Researcher: The target is the Ni,Fe-hydrogenase maturation factor from Archaeoglobaceae.

Target sequence: MVVVIGVGNLILGDDGFGIHVIEKMKEMDEFRGIKIVDAMTNSAFLLEAMDGEDKAIIVDAMDIGQEGVGVFRFNPNVEDFPSDVMLSMHDLHFKDVIAMARGVYRLPEEIVIVGVRPRRVELSMELSEECERHVDEVIEIVKRELGL

Starting minibinder: MDKKPDETDEEYVIRLARSPPKDLDPKEAVLDDIFGILGSEEDADLVENNEELRKLMVKVVKKIDEKGYNLDQDEQRKFQREFAEILKKIQ

This is the structural model for those sequences.
Amino acid sequence: MVVVIGVGNLILGDDGFGIHVIEKMKEMDEFRGIKIVDAMTNSAFLLEAMDGEDKAIIVDAMDIGQEGVGVFRFNPNVEDFPSDVMLSMHDLHFKDVIAMARGVYRLPEEIVIVGVRPRRVELSMELSEECERHVDEVIEIVKRELGL
Amino acid sequence: MDKKPDETDEEYVIRLARSPPKDLDPKEAVLDDIFGILGSEEDADLVENNEELRKLMVKVVKKIDEKGYNLDQDEQRKFQREFAEILKKIQ
């Protein structure tokens, strides 16, 4: 089975991007029956959501250190992914989350992270204009990852 | 970051807003999930100057103390949405 997981902090501007995306997806009929989980910034929620699934699609905002990149998609199991980026999870790198999972959780064989570069991280419920423009684009990427 | 013996609940939540947690303490992780780690003098001023926000933060801290680390995801999201509604009024 496939799970879509939003990661982020809804009250920190662009850091809430993953949450805004999954909230919009939940309102769309085409995702009816799709498992969609809000992991907040909690690694235990993320790991529990992935446990026993065949594929996880994680939606997050992260700074990959590359100028001009708006929307990106990658598989974090590839050794050369774009830097030691941090998920919006208490300053943890994704590799550290995966290491915590060993022996406790059955992780999916396929994990895909779809994300945006955050422009503004501040106490706000609102996305920056740039991140807001990417919401539908990211939803289309997630839809393709689901085979819809 | 524990509350000090002579610190009021409101003083504690203002201090929490000033200083981001630096480790993986489960209590601090829950606070971060809900409030997003308010970690600056500007954030502390916001909390100090907004009674509704202070009351919510005190309520959340007390709930965490009552339930320990068993505060579930639905409860955490409910508190975060209450926080978001308060922020909406400020902005």

Modeller: Every structure and binding outcome here comes from computation, with no experimental measurement behind it.

Researcher: The first mutant makes two edits in the binder's helix 5, Q73H and R77L. What do the old residues touch?

Modeller: Gln73 hydrogen-bonds to the backbone of target Asp38 and lies against target Phe45. Arg77 forms a salt bridge with that aspartate and rests on target Met40. Predicted affinity is higher with the pair, which gives us the working design. His73 keeps the glutamine's contacts, and Leu77 lies across target Asp38 and Met40. Binder Arg81 takes over the salt bridge and reaches target Leu10, while binder Lys88 meets target Met125. The gain may come from better packing with the charge pairing preserved, though neither edit is tested alone.

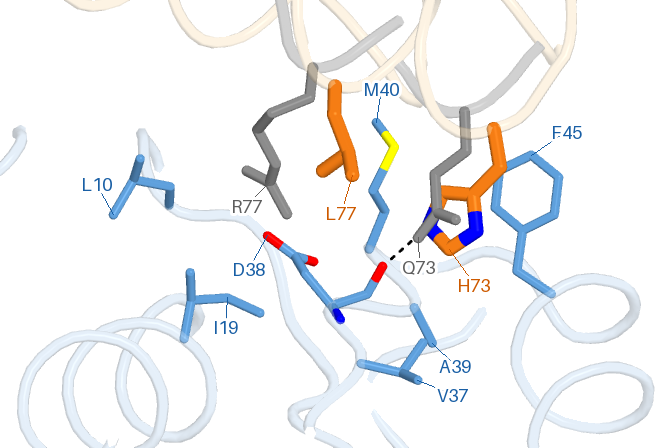
Q73H and R77L near target Asp38, Met40 and Phe45, with old side chains in gray, new ones in orange and target residues in blue. Here and below, any dashes link polar atoms that lie close in one sampled model; the text follows the consensus of the predictions, so the two can differ.

Researcher: What about F83M, further along that helix?

Modeller: Binder Phe83 sits against target Ile11 and Leu123. The mutant is a better predicted binder and becomes the working design. Met83 touches only Ile11 of the two, but binder Leu87 gains target Met125 and binder Gln91 gains target Ser124. A slimmer, flexible side chain may let the end of the helix settle closer.

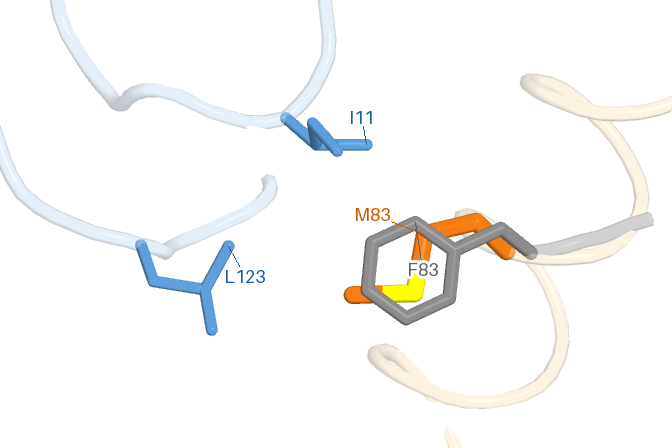
F83M beside target Ile11 and Leu123.

Researcher: Suppose H73K comes together with Q76M.

Modeller: Binder His73 holds the backbone of target Asp38 and touches target Phe45, while binder Gln76, a turn away, covers target Met40 and Phe45. The edits are predicted to be harmless, with no real gain, so the working design stays. Both replacements keep those contacts. Binder Leu38 picks up target Leu123, and binder Gln80 loses target Met40. Lysine can evidently supply the hydrogen bond too, and methionine resembles glutamine in shape.

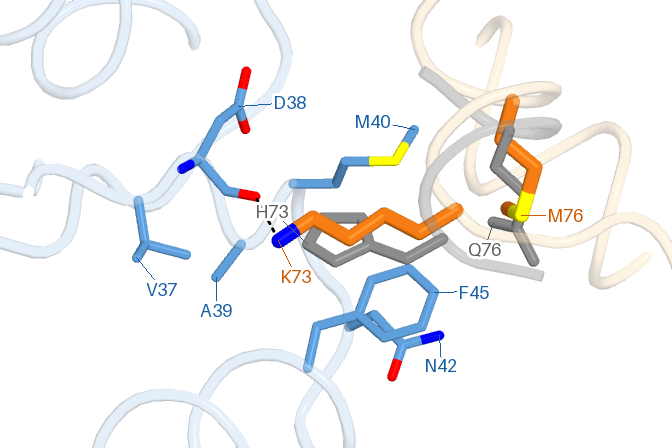
H73K and Q76M near target Asp38, Met40 and Phe45.

Researcher: And H73A, at the histidine that bonds to the target's Asp38 backbone?

Modeller: Predicted affinity is far lower, and the edit is dropped. The binder no longer finds a reliable placement. Alanine has no side-chain donor and little reach toward target Phe45, which probably removes an anchor.

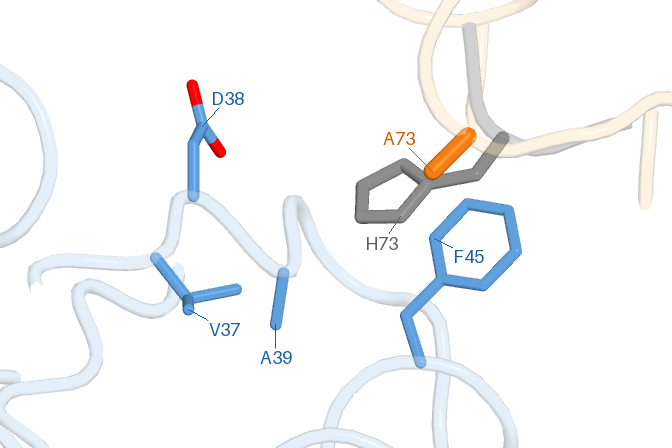
H73A beside target Asp38 and Phe45.

Researcher: How does Q76I fare, where binder Gln76 lies over target Met40 and Phe45?

Modeller: It is predicted to be very harmful, and we keep glutamine. The complex is too uncertain to read contacts from. Since methionine is tolerated in the earlier pair, lost polarity seems an unlikely cause. Isoleucine branches right next to the backbone, which may suit both the helix and this space poorly.

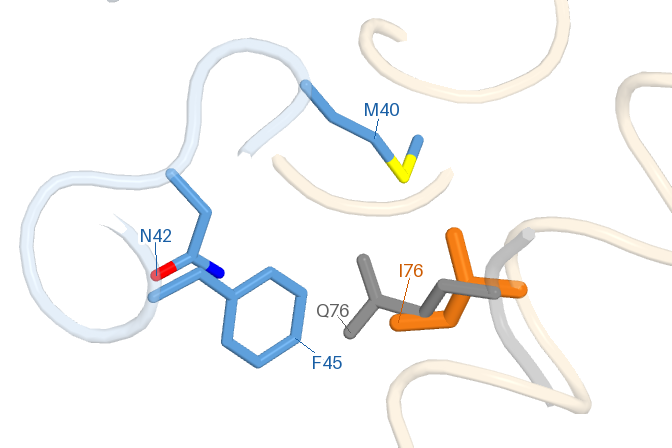
Q76I near target Met40, Asn42 and Phe45.

Researcher: Next is I34K with Q91K. Where are those?

Modeller: Ile34, in the binder's helix 2, only grazes target Ile11. Gln91, at the binder's tail, hydrogen-bonds to target Ser124 and the backbone of target Met125. The pair is expected to reduce affinity sharply and is set aside. No dependable binding arrangement emerges. A charge at position 34 could disturb the binder's own packing, or the tail could lose its bonds, but the effects cannot be separated.

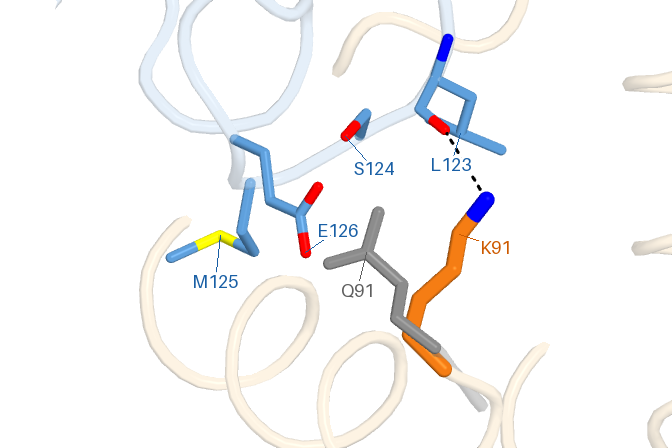
Q91K beside target Leu123, Ser124, Met125 and Glu126.

Researcher: What happens with G36L and L87F?

Modeller: Binder Gly36 is in a loop, just brushing target Asn9, Ile11, Leu12 and Leu123. Binder Leu87, in helix 5, contacts target Ile11 and Leu123 through Met125. This is a poorer predicted binder, so neither edit stays. Leu36 reaches target Asn9 and Ile11, and Phe87 keeps the leucine's partners. However, hydrogen bonds disappear between binder Asp33 and target Thr41, and between binder Gln80 and target Asn9. The added bulk may push polar partners apart.

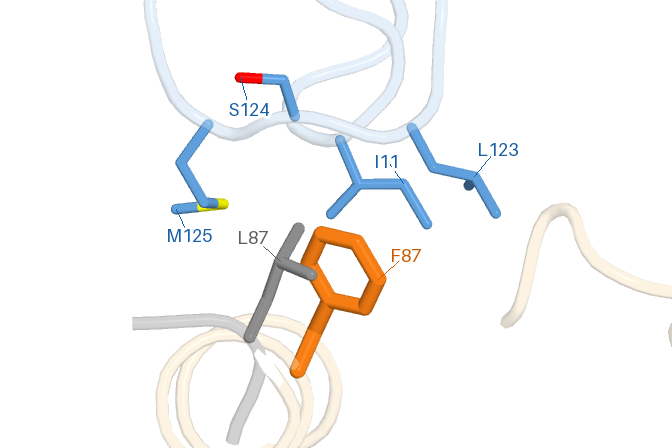
L87F against target Ile11, Leu123, Ser124 and Met125.

Researcher: Binder Phe35, in helix 2, makes only glancing contact with target Ile11 and Leu123. What does F35L do?

Modeller: Predicted affinity is about the same, and the working design is unchanged. Leucine skims the same residues, although binder Leu87 slips off target Ser124. The aromatic ring seems dispensable at this stage.

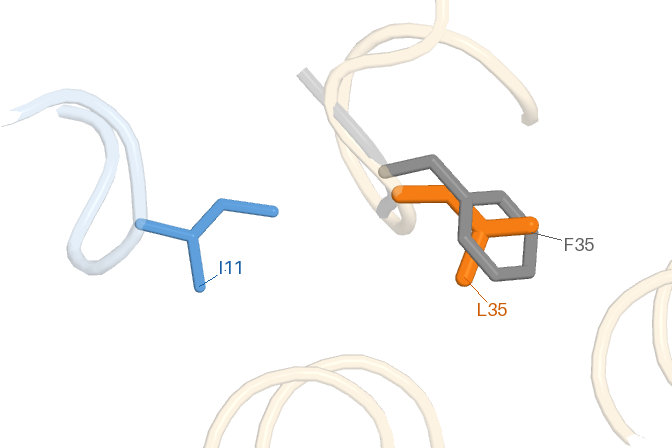
F35L near target Ile11.

Researcher: Back at binder His73, with its backbone bond to target Asp38 and its contact with target Phe45, what about H73V?

Modeller: The mutant is a much poorer predicted binder, without a trustworthy docked position, so histidine remains. Valine offers more nonpolar surface than alanine but is still short and cannot donate a side-chain hydrogen bond. Glutamine, histidine and lysine all have both reach and a donor, which looks like the requirement.

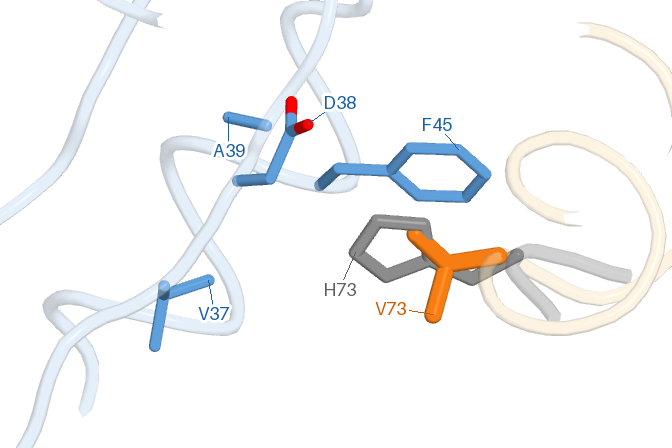
H73V beside target Asp38 and Phe45.

Researcher: Now take L38F with D43H.

Modeller: Binder Leu38, in a loop, touches target Leu12, and binder Asp43, in helix 3, has no consistent partner. Together the edits are expected to enhance affinity, and both enter the working design. Phe38 makes no lasting target contact, whereas His43 settles against target Leu123. Binder Gln91 loses its packing with target Ser124. The new histidine contact could explain the gain, as could removing a negative charge near target Glu122, but Phe38 may also contribute through the binder's fold.

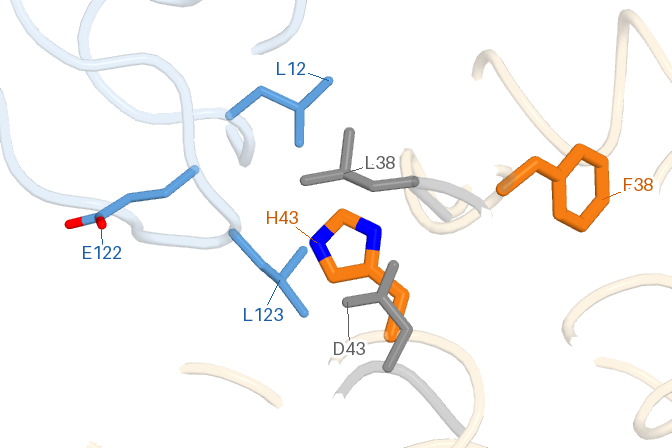
D43H and L38F near target Leu12, Glu122 and Leu123.

Researcher: What do Q80F and R81H replace?

Modeller: Two neighbours in the binder's helix 5. Gln80 hydrogen-bonds to target Asn9 and touches target Met40. Arg81 lies along target Leu10 and forms salt bridges with target Glu23 and Asp38. Predicted affinity is much lower, and the pair is discarded. The model cannot place this binder with confidence. Phenylalanine cannot make the glutamine's bond, and histidine is shorter than arginine and mostly uncharged, so either edit could be responsible.

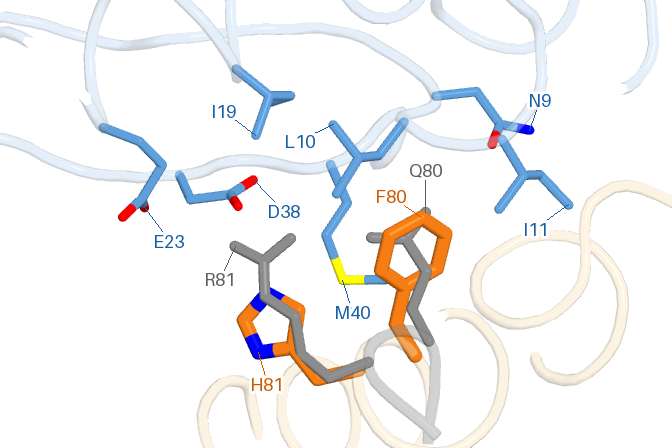
Q80F and R81H among target Asn9, Leu10, Glu23, Asp38 and Met40.

Researcher: And I34V with R81L?

Modeller: Binder Ile34 lightly touches target Ile11 and Met40, and binder Arg81 has its two acidic partners and target Leu10. The combination is predicted to be strongly harmful and goes no further. Val34 still grazes target Ile11, but Leu81 hardly reaches target Leu10 and makes no salt bridges. Binder Leu77 also comes off target Asp38. Lost charge pairing is the likeliest cause, although the valine is not tested alone.

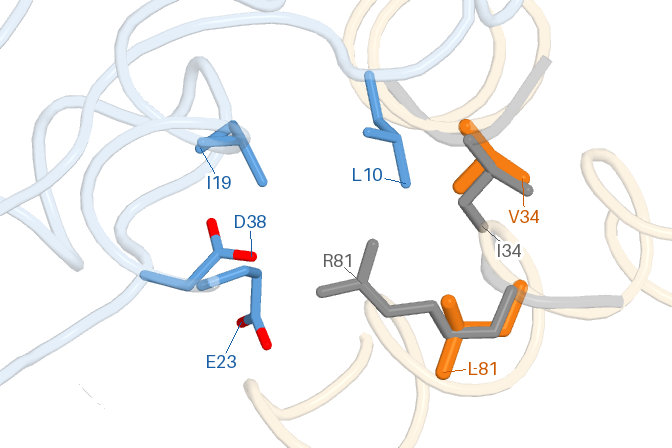
R81L and I34V, with target Leu10, Ile19, Glu23 and Asp38.

Researcher: How about L46K, M57L and Q76K together?

Modeller: On the binder, Leu46 in helix 3 just brushes target Leu123, Met57 in helix 4 has no regular target contact, and Gln76 covers target Met40 and Phe45. Predicted affinity is higher, and all three join the working design. Lys46 lies against target Leu123 and hydrogen-bonds to its backbone, as binder His43 now does too. Leu57 stays out of the interface, and Lys76 keeps only target Met40. Binder Phe35 gains packing on target Ile11 and a backbone bond to target Asn9, while binder Asp33 loses its bonds to target Asn9 and Thr41. A firmer hold on the Leu123 loop plausibly helps, though no single edit can be credited.

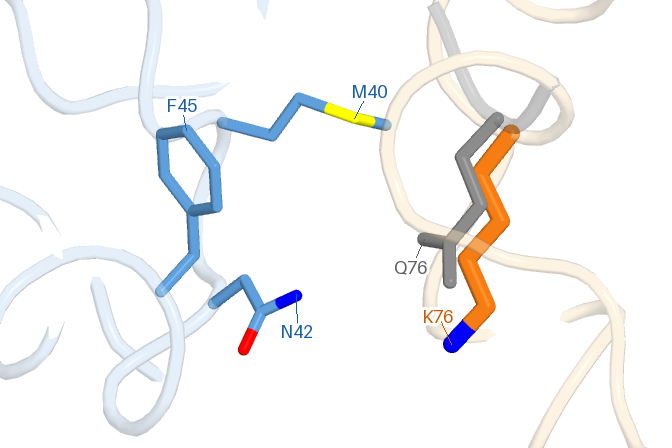
Q76K near target Met40, Asn42 and Phe45.

Researcher: Another mutant combines I34E, F35W and L77R.

Modeller: Binder Ile34 is marginally in touch with target Met40, binder Phe35 holds target Asn9 and Ile11, and binder Leu77 covers target Asp38 and Met40. These edits are expected to reduce affinity greatly, so they are left behind. Glu34 now makes the backbone bond to target Asn9, Trp35 keeps target Ile11, and Arg77 touches Met40 without regaining its salt bridge. Some packing appears elsewhere, but binder His43, Lys46 and His73 lose their bonds to the target backbone. That suggests a shifted binder, with anchors loosened on both sides.

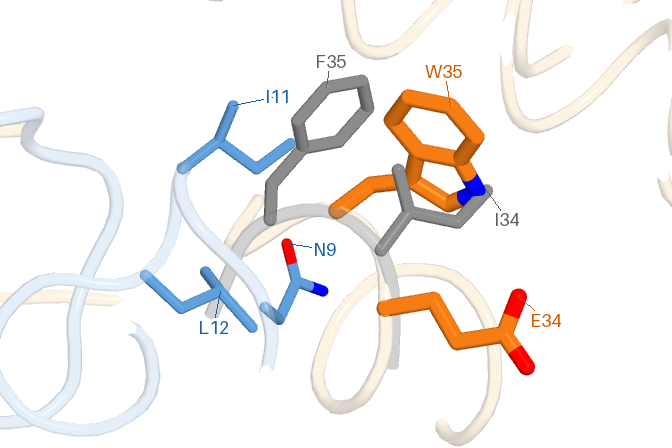
F35W and I34E near target Asn9, Ile11 and Leu12, with the old binder laid onto the new pose.

Researcher: Binder Asp32, in helix 2, now only skims target His90. What does D32E do?

Modeller: It gives a poorer predicted binder, and aspartate stays. Glu32 finds no stable partner, and binder Phe35 loses its backbone bond to target Asn9. The charge is unchanged, so the longer side chain may alter the local geometry.

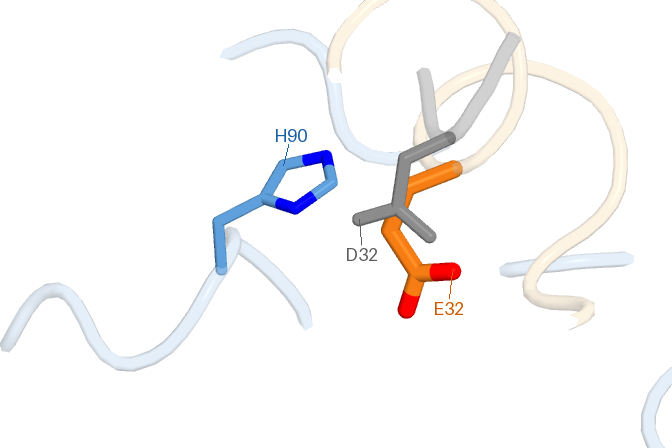
D32E beside target His90.

Researcher: And L87I, where binder Leu87 rests on target Ile11 and Leu123?

Modeller: That is predicted to be harmless but no improvement, so we retain leucine. Ile87 keeps both partners and adds target Ser124 and Met125, while binder Lys46 loses its bond to the target's Leu123 backbone. The changes may roughly cancel.

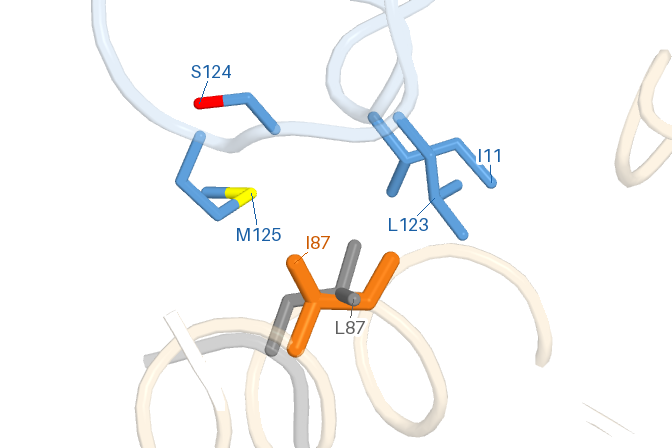
L87I against target Ile11, Leu123, Ser124 and Met125.

Researcher: What of L77P, at the binder leucine covering target Asp38 and Met40?

Modeller: Predicted affinity is far lower, with no convincing bound structure, and the edit is not kept. Proline lacks the backbone hydrogen a helix needs, so it probably distorts helix 5 between binder His73 and Arg81.

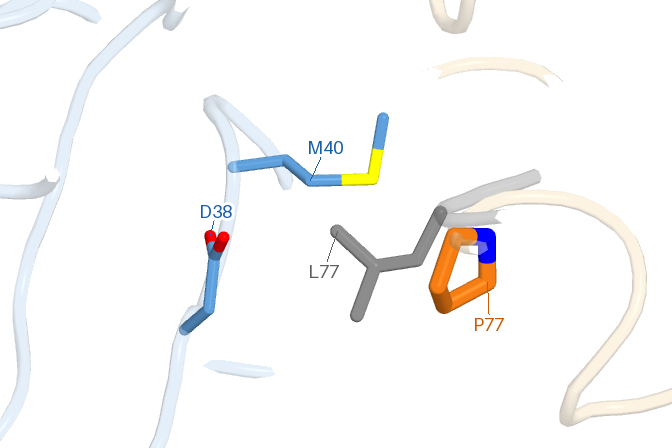
L77P near target Asp38 and Met40, with the mutant laid onto the earlier design's pose.

Researcher: Consider D33K, R81M and M83I.

Modeller: Binder Asp33, in helix 2, sits at the fringe of target Met40, Thr41 and His90. Binder Arg81 pairs with target Glu23 and Asp38, and binder Met83 touches target Ile11. The trio is predicted to be severely harmful and is dropped. Its placement on the target is unresolved. Losing the arginine fits the other results at that position, though the charge reversal or the branched isoleucine could also matter.

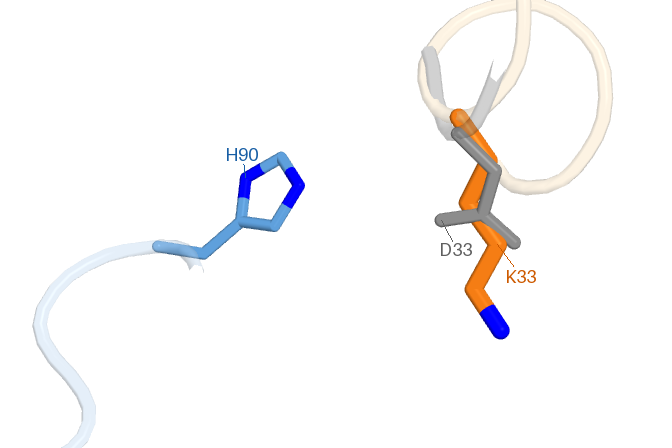
D33K near target His90, with the mutant laid onto the earlier design's pose.

Researcher: What about D32S with E42D?

Modeller: Binder Asp32 grazes target His90, and binder Glu42, in helix 3, sits near the like charge of target Glu122. The pair is expected to reduce affinity, leaving the working design as it is. Asp42 is clear of that glutamate and Ser32 brushes target Asn9 and His90, but binder Phe35 again loses its bond to Asn9. Both replacements of Asp32 share that loss, hinting that it supports the nearby backbone.

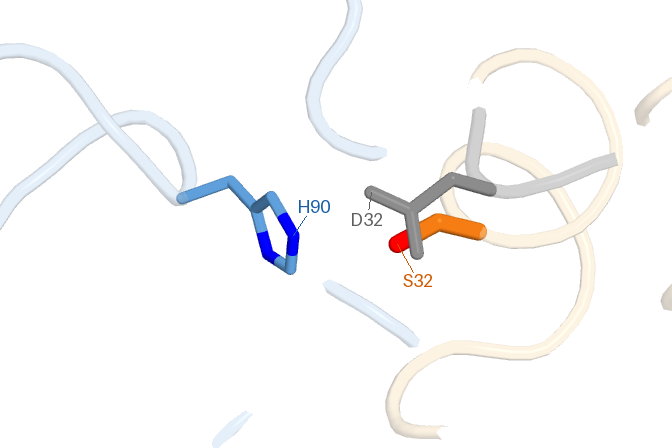
D32S beside target His90.

Researcher: Which design comes out best overall?

Modeller: The working design carrying L38F, D43H, L46K, M57L, Q73H, Q76K, R77L and F83M. It is a far better predicted binder than the start, with a confidently modelled interface.

Final sequence: MDKKPDETDEEYVIRLARSPPKDLDPKEAVLDDIFGIFGSEEHADKVENNEELRKLLVKVVKKIDEKGYNLDHDEKLKFQREMAEILKKIQ

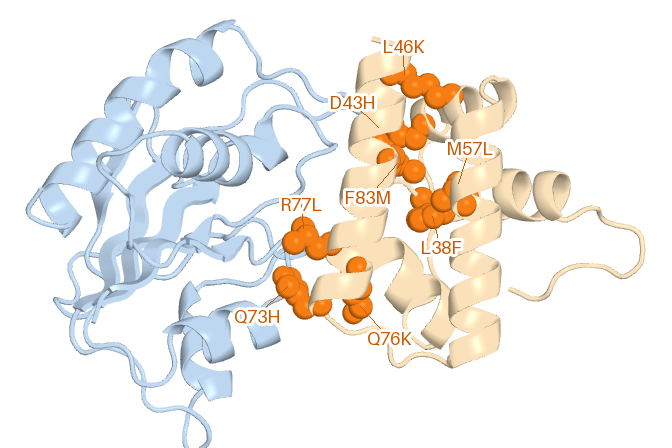
The whole final complex, with the target in pale blue, the binder in pale orange and side chains that differ from the start as orange spheres.

Researcher: So what does this target want from a binder?

Modeller: The predictions favor an intact helix 5 carrying most of the interface. Binder position 73 needs a hydrogen-bond donor long enough to reach the target's Asp38 backbone. Around target Met40, they favor a long, unbranched side chain at 76 and leucine at 77. Binder Gln80 bonds to target Asn9, and binder Arg81 pairs with target Glu23 and Asp38, although neither is edited alone. Methionine at 83 and leucine or isoleucine at 87 suit the nonpolar patch around target Ile11.

Beyond that helix, the predictions favor donors at binder positions 43 and 46 for the target's Leu123 backbone, and keeping binder Asp32 along with the backbone bond from binder Phe35 to target Asn9. They argue against short nonpolar residues at 73, isoleucine at 76, proline at 77 and, less directly, replacing Arg81, altering Ile34 or adding bulk at 36 and 87 together.